Client: How does a nanobody grip a helical surface where a few hydrophobic side chains lie among many acidic ones? The site is on rubrerythrin from Caldanaerobius.

Target: MTEYYDFISKVYYALIDEAKAIKSYNVLLKMAPEEDIEIIKSIIEDEEKHYRYFLSMYMSMTYQAPPMFEIEVHLADEYADALEDALNDELGAAKYYMQILLLAPNMYYKERIHSIIVDEQIHATKLEHVYVKED

Starting nanobody: QVQLVESGGALVQPGGSLRLSCAASGFTSNHPVVRWYRQAPGKEREWVAGMLLSSGYISYEDSVKGRFTISRDDARNTVYLQMNSLKPEDTAVYYCNVRDGKNYWGQGTQVTVSS

In silico complex, binder last:
Amino acid sequence: MTEYYDFISKVYYALIDEAKAIKSYNVLLKMAPEEDIEIIKSIIEDEEKHYRYFLSMYMSMTYQAPPMFEIEVHLADEYADALEDALNDELGAAKYYMQILLLAPNMYYKERIHSIIVDEQIHATKLEHVYVKED
Amino acid sequence: QVQLVESGGALVQPGGSLRLSCAASGFTSNHPVVRWYRQAPGKEREWVAGMLLSSGYISYEDSVKGRFTISRDDARNTVYLQMNSLKPEDTAVYYCNVRDGKNYWGQGTQVTVSS
């Protein structure tokens, strides 16, 4: 498999991952106490931005819409457990997106993916703050 | 699995210092959390401070910031709450809470700040 096809495959996985994150955070928002609502909404806005960036990369390189996919999310019953899962997911995404960065074909894509990785780390910090206080 | 022993509550004068201890071991989750809560008579329990053991992230309730310090000693499996510049309004039963898959609570230790 060439680096081109490996990069595209990972970008497609990232699209699915971002779509799952958006849906998961919208469910989490319904579980959240009032003081956490603004933090979670800010994360959703960033994940929607990340989805658009990966979609743009995919379409610009393939000249095609990505294959359709279905997203089903199942959060833990308790908010605290769902927060811990979200924290693990953000840390995992940051590591995975670094692999995409290393395969990116140009500096424009590398810079864009780097900004996404920074956002995922900021999200992890925001979730740490919320989780440490969760009762 | 989690075993939890708290101690260190005492009577102190205003402006004094006290260190509370929470000895906790047996963690199994990726992100165990140790927290301090307090409850004054007739009031709801309130969060005071917490530490995420995986990253070392620490946060404090605003009224104790700058006066209380949370720290840990991994060799002793103990988390401390150093309380300085104590005020009468700090009088409460202090509870250690550990989140490691589920919540574990200590029995509480009485802190009384009085002249």

Consultant: It has to cover the hydrophobic spots while leaving carboxylates hydrated or paired. None of these binders has been made or assayed; structures and outcomes alike are predictions. Numbering is sequential along each chain, not by an antibody scheme.

Client: Take R35S+L52F. In CDR1, R35 hydrogen-bonds to the target backbone at Y131, V132 and E134. In CDR2, L52 rests against target E128 and Y131.

Consultant: The modelled interface deteriorates sharply, and no reliable binding arrangement emerges. Lost hydrogen bonds or crowding by the ring could be responsible.

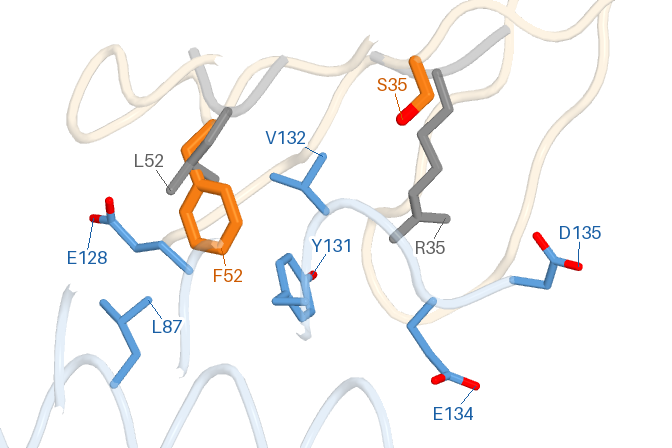
R35S+L52F near target E128, Y131, V132 and E134, with old side chains gray, new ones orange and target residues blue. These views use one predicted model apiece and draw its polar contacts as dashes; the text goes by what most predictions agree on, which may be fewer bonds.

Client: And R99L+N103Y, in CDR3? R99 forms a salt bridge with target D81 and contacts Y131; N103 grazes target D135.

Consultant: This candidate is far less likely to bind, by the model, and its placement is uncertain. Removing a positive charge beside an acidic surface is a plausible cause, though the tyrosine may contribute.

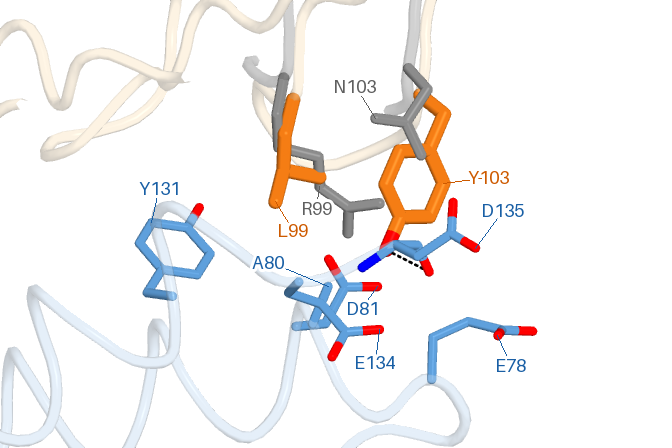
R99L+N103Y near target D81, Y131 and D135.

Client: What about G50D? This CDR2 glycine only brushes target V132.

Consultant: Predicted binding falls steeply, with no dependable docking. Aspartate probably brings unwelcome bulk and charge next to a hydrophobic side chain.

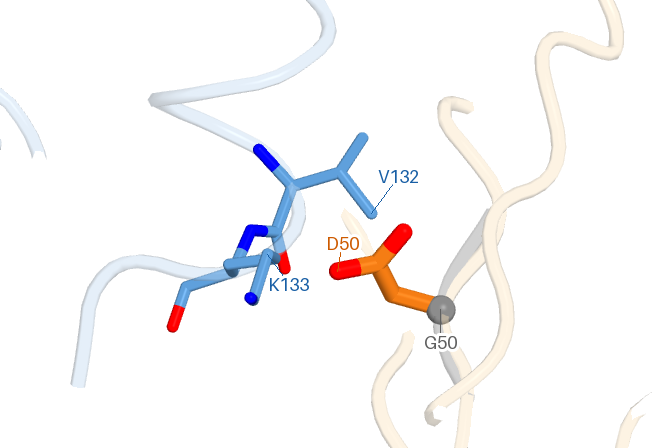
G50D laid onto the baseline's pose, beside target V132 and K133.

Client: M51I+Y57N, both in CDR2? M51 skims target V132, while Y57 covers target E128, H129 and V132 and hydrogen-bonds to H129.

Consultant: The modelled interface deteriorates. No trustworthy arrangement remains to inspect; polar asparagine may cover that patch poorly, but M51I could also matter.

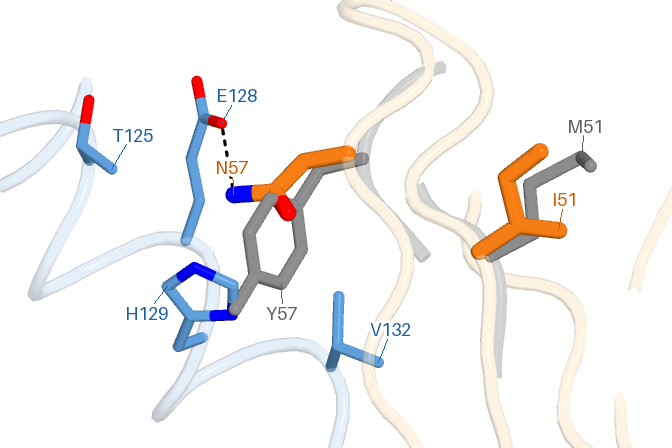
M51I+Y57N near target E128, H129 and V132.

Client: R35I+N103K? That replaces the arginine bonded to the target backbone and the asparagine near target D135.

Consultant: Binding is about as likely as before, by the model, so the starting design stays the baseline. I35 makes little contact, but K103 bonds to the backbone of target D135. Binder R99 trades its D81 salt bridge for backbone bonds at target Y131 and E134, apparently compensating for R35.

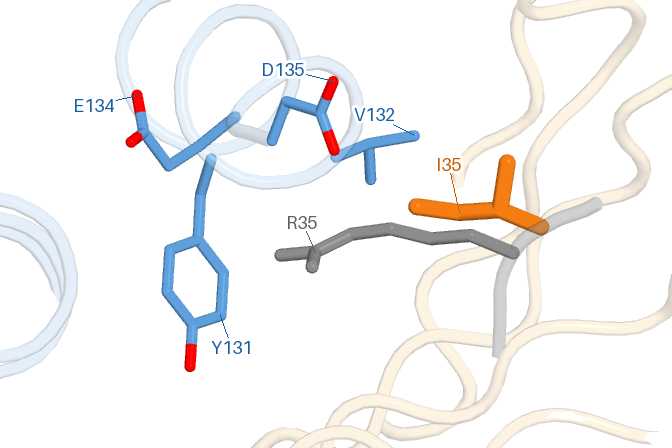
R35I near target Y131, V132, E134 and D135.

Client: How about Y57G, removing the side chain over target E128, H129 and V132?

Consultant: The model makes binding much less likely and cannot place the nanobody reliably. Glycine presumably leaves the patch uncovered and may loosen the loop.

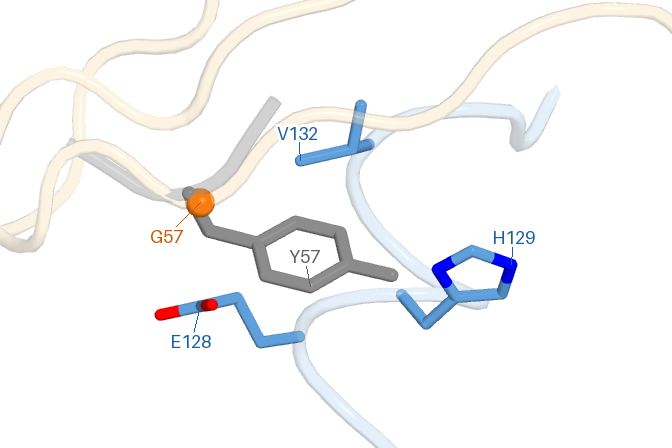
Y57G beside target E128, H129 and V132.

Client: G50T+S59R? Both CDR2 residues lightly touch target V132, and S59 also grazes target H129.

Consultant: A large deterioration of the modelled interface follows, without a credible docked structure. Together with G50D, this suggests little room at position 50, although the arginine's effect is not separated.

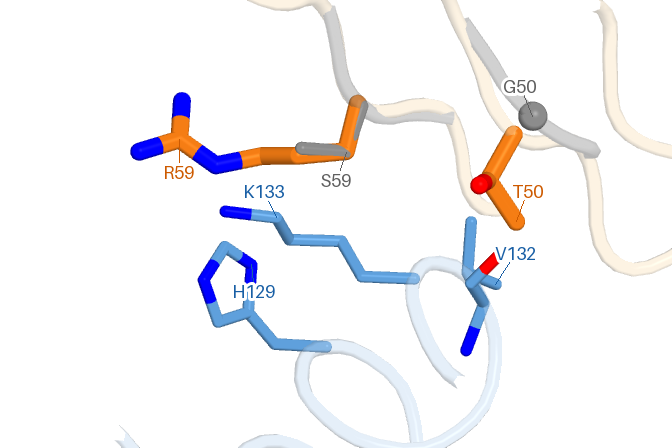
G50T+S59R laid onto the baseline's pose, near target H129, V132 and K133.

Client: R99K+N103R? Again, R99 pairs with target D81 and leans on Y131, while N103 just reaches target D135.

Consultant: The modelled interface improves, and this becomes the baseline. K99 keeps the D81 salt bridge and lies against target A80 and Y131; R103 adds salt bridges to target E78 and E134. The extra positive charge probably suits these acids, though neither change is isolated.

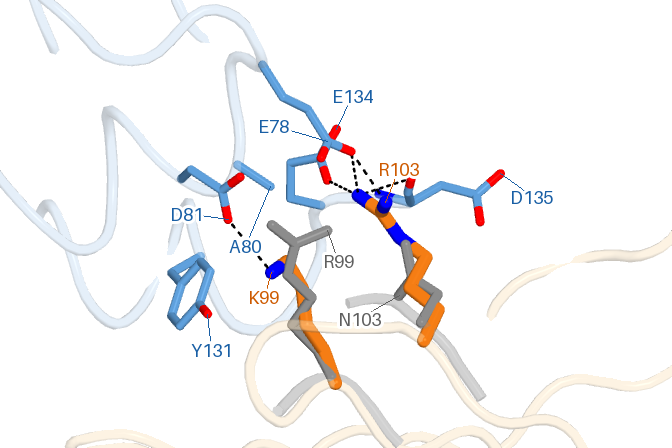
R99K+N103R among target E78, A80, D81, Y131 and E134.

Client: Y57V, on that baseline? The tyrosine spans target E128, H129 and V132, with its hydrogen bond to H129.

Consultant: This candidate is more likely to bind, by the model, and is carried forward. Valine covers the same residues without the hydrogen bond. Binder R35 shifts a backbone bond from target E134 to K133 and gains a salt bridge to D135. Given the glycine and asparagine results, compact nonpolar coverage seems to matter more than the hydroxyl.

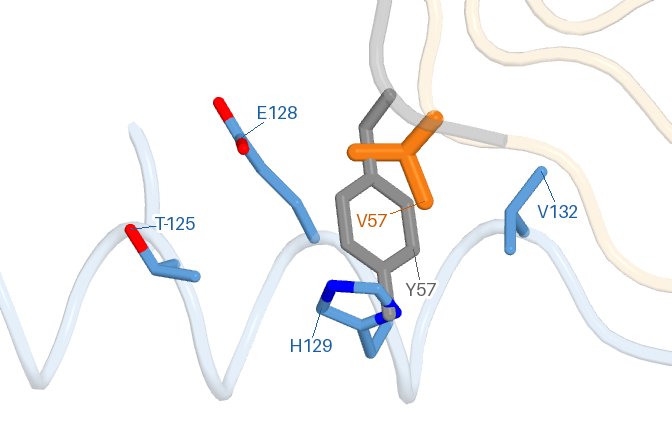
Y57V beside target E128, H129 and V132.

Client: S59V+G101N? S59 now skims target V132 and K133; G101, in CDR3, brushes target D81.

Consultant: Binding becomes less likely, by the model. V59 settles against target H129, V132 and K133, and N101 stays marginal. Binder V33 loses its packing with target V132, and binder R35 rearranges. Those shifts may offset the gains, but the contacts give no clear explanation.

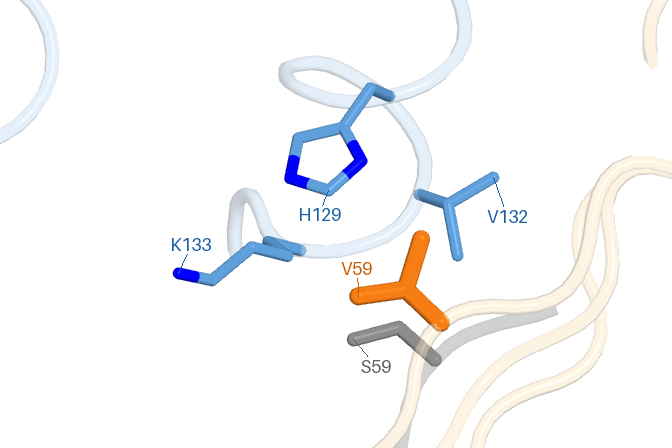
S59V near target H129, V132 and K133.

Client: H31Y+R103K? In CDR1, H31 contacts target E84 and L87 and hydrogen-bonds to N88. R103 currently pairs with target E78 and D135.

Consultant: Here the modelled interface deteriorates. Y31 touches target E84, L87 and Y131 but lacks the N88 bond, and K103 retains only the D135 bridge. Either loss might outweigh a new salt bridge from binder K99 to target E84.

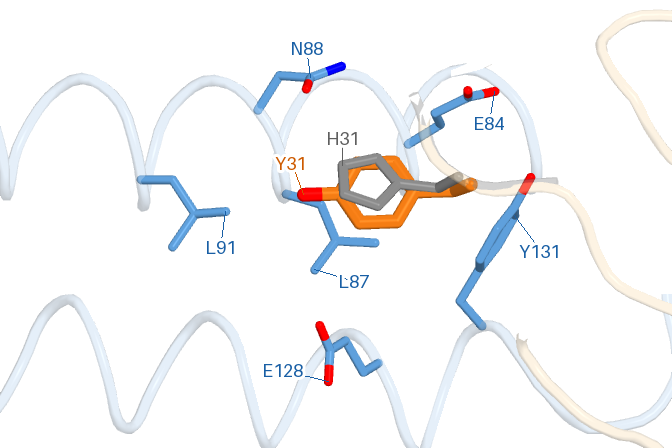
H31Y near target E84, L87, N88 and Y131.

Client: L52W+V57F? Both residues lie against target E128 and V132, with L52 also on target Y131 and V57 on target H129.

Consultant: The predicted chance of binding drops greatly, and no convincing arrangement appears. Two large rings may crowd this stretch. Tyrosine fits at 57 in the starting design, so a ring there is not excluded in itself.

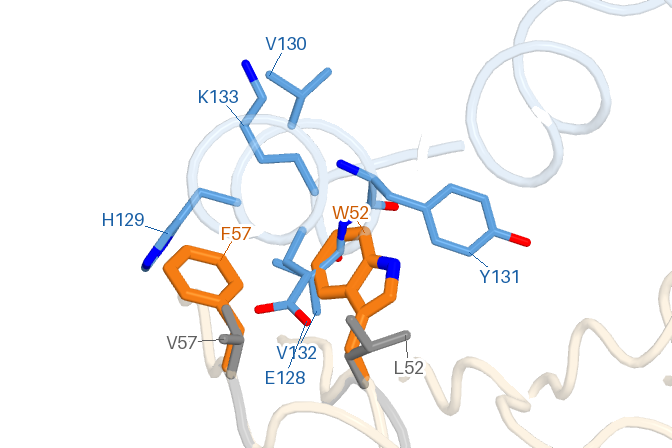
L52W+V57F laid onto the baseline's pose, along target E128 through K133.

Client: S59N alone, replacing the serine that grazes target V132 and K133?

Consultant: It is less likely to bind, by the model. Yet N59 bonds to the backbone of target H129 and contacts K133, and binder K99 gains a bridge to target E84. These contacts do not explain the decline.

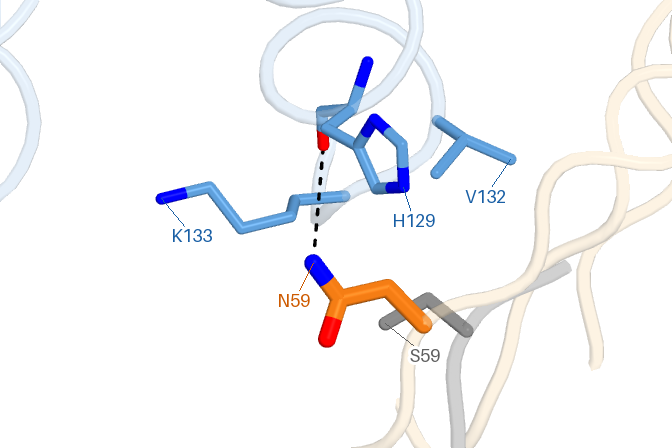
S59N beside target H129, V132 and K133.

Client: S29G+H31F, in CDR1? S29 hardly reaches target E84; H31 sits on target E84 and L87 and bonds to N88.

Consultant: The modelled interface improves, and both changes join the baseline. G29 has no persistent contact, while F31 nestles against target L87, N88, L91 and E128. Binder K99 adds a bridge to target E84, though R103 loses target E78. A nonpolar ring plausibly suits the two leucines, but the glycine may also help.

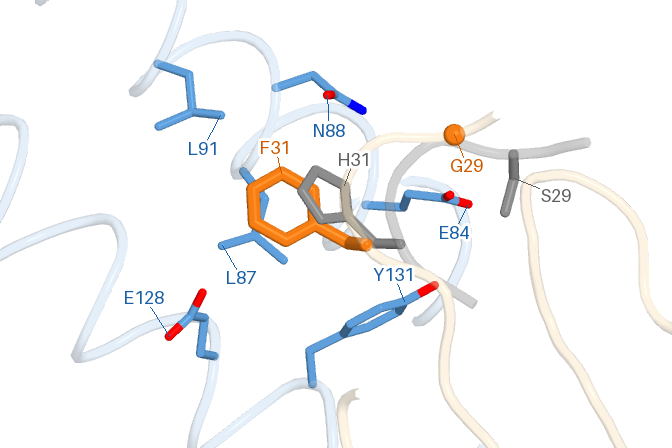
S29G+H31F near target E84, L87, N88, L91 and E128.

Client: S55W+I58R, in CDR2? S55 hydrogen-bonds to target E128, and I58 lightly touches target V132.

Consultant: By the model, binding is far less likely. W55 lies on target L91 and E128 without the hydrogen bond, R58 finds no lasting partner, and binder F31 loses contact with target E128. Covering a carboxylate while removing its partner may be costly, though I58R could share the blame.

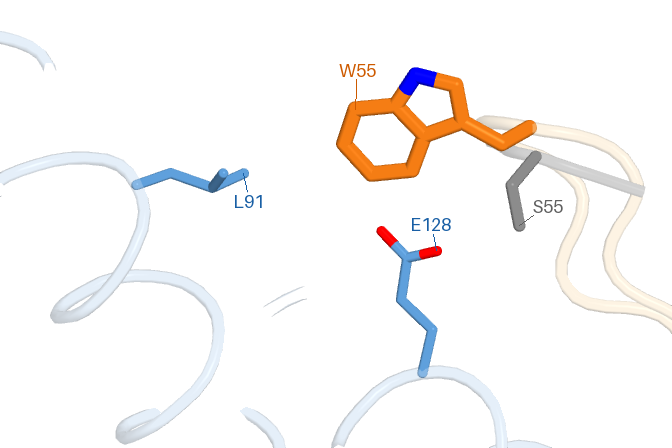
S55W beside target L91 and E128.

Client: Which design comes out best overall?

Consultant: The one carrying S29G+H31F+Y57V+R99K+N103R. Its interface is confidently predicted, and it is far more likely to bind than the start, by the model.

Its sequence: QVQLVESGGALVQPGGSLRLSCAASGFTGNFPVVRWYRQAPGKEREWVAGMLLSSGVISYEDSVKGRFTISRDDARNTVYLQMNSLKPEDTAVYYCNVKDGKRYWGQGTQVTVSS

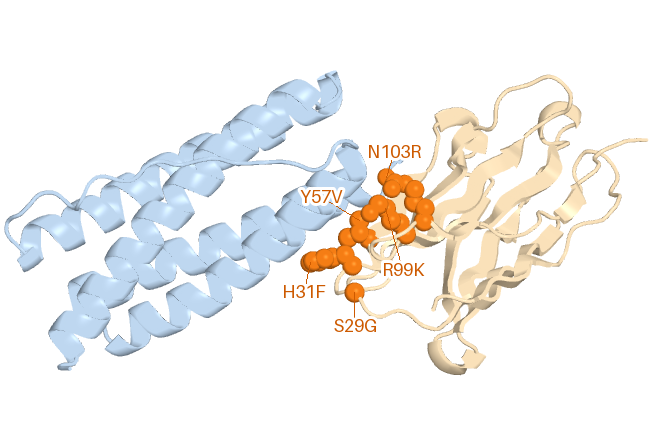
The whole final complex, with the target pale blue, the binder pale orange and side chains that differ from the start as orange spheres.

Client: So what does this target want from a binder?

Consultant: The predictions favor a hydrophobic center with positive charges around it. Binder F31 covers target L87 and L91, while modest nonpolar side chains at 33, 52 and 57 cover the region around target Y131 and V132. Binder K99 and R103 meet the acids D81, E84 and D135. Binder R35 holds the target's terminal backbone, helped by framework Y37 and W47, and S55 gives target E128 a small hydrogen-bonding partner.

They also favor keeping glycine at 50 and serine at 59, and avoid stripping position 57 of its side chain. Paired changes argue, less firmly, against large rings at 52 or 55 and against losing the charge at 99. Extra contacts alone do not ensure better predicted binding.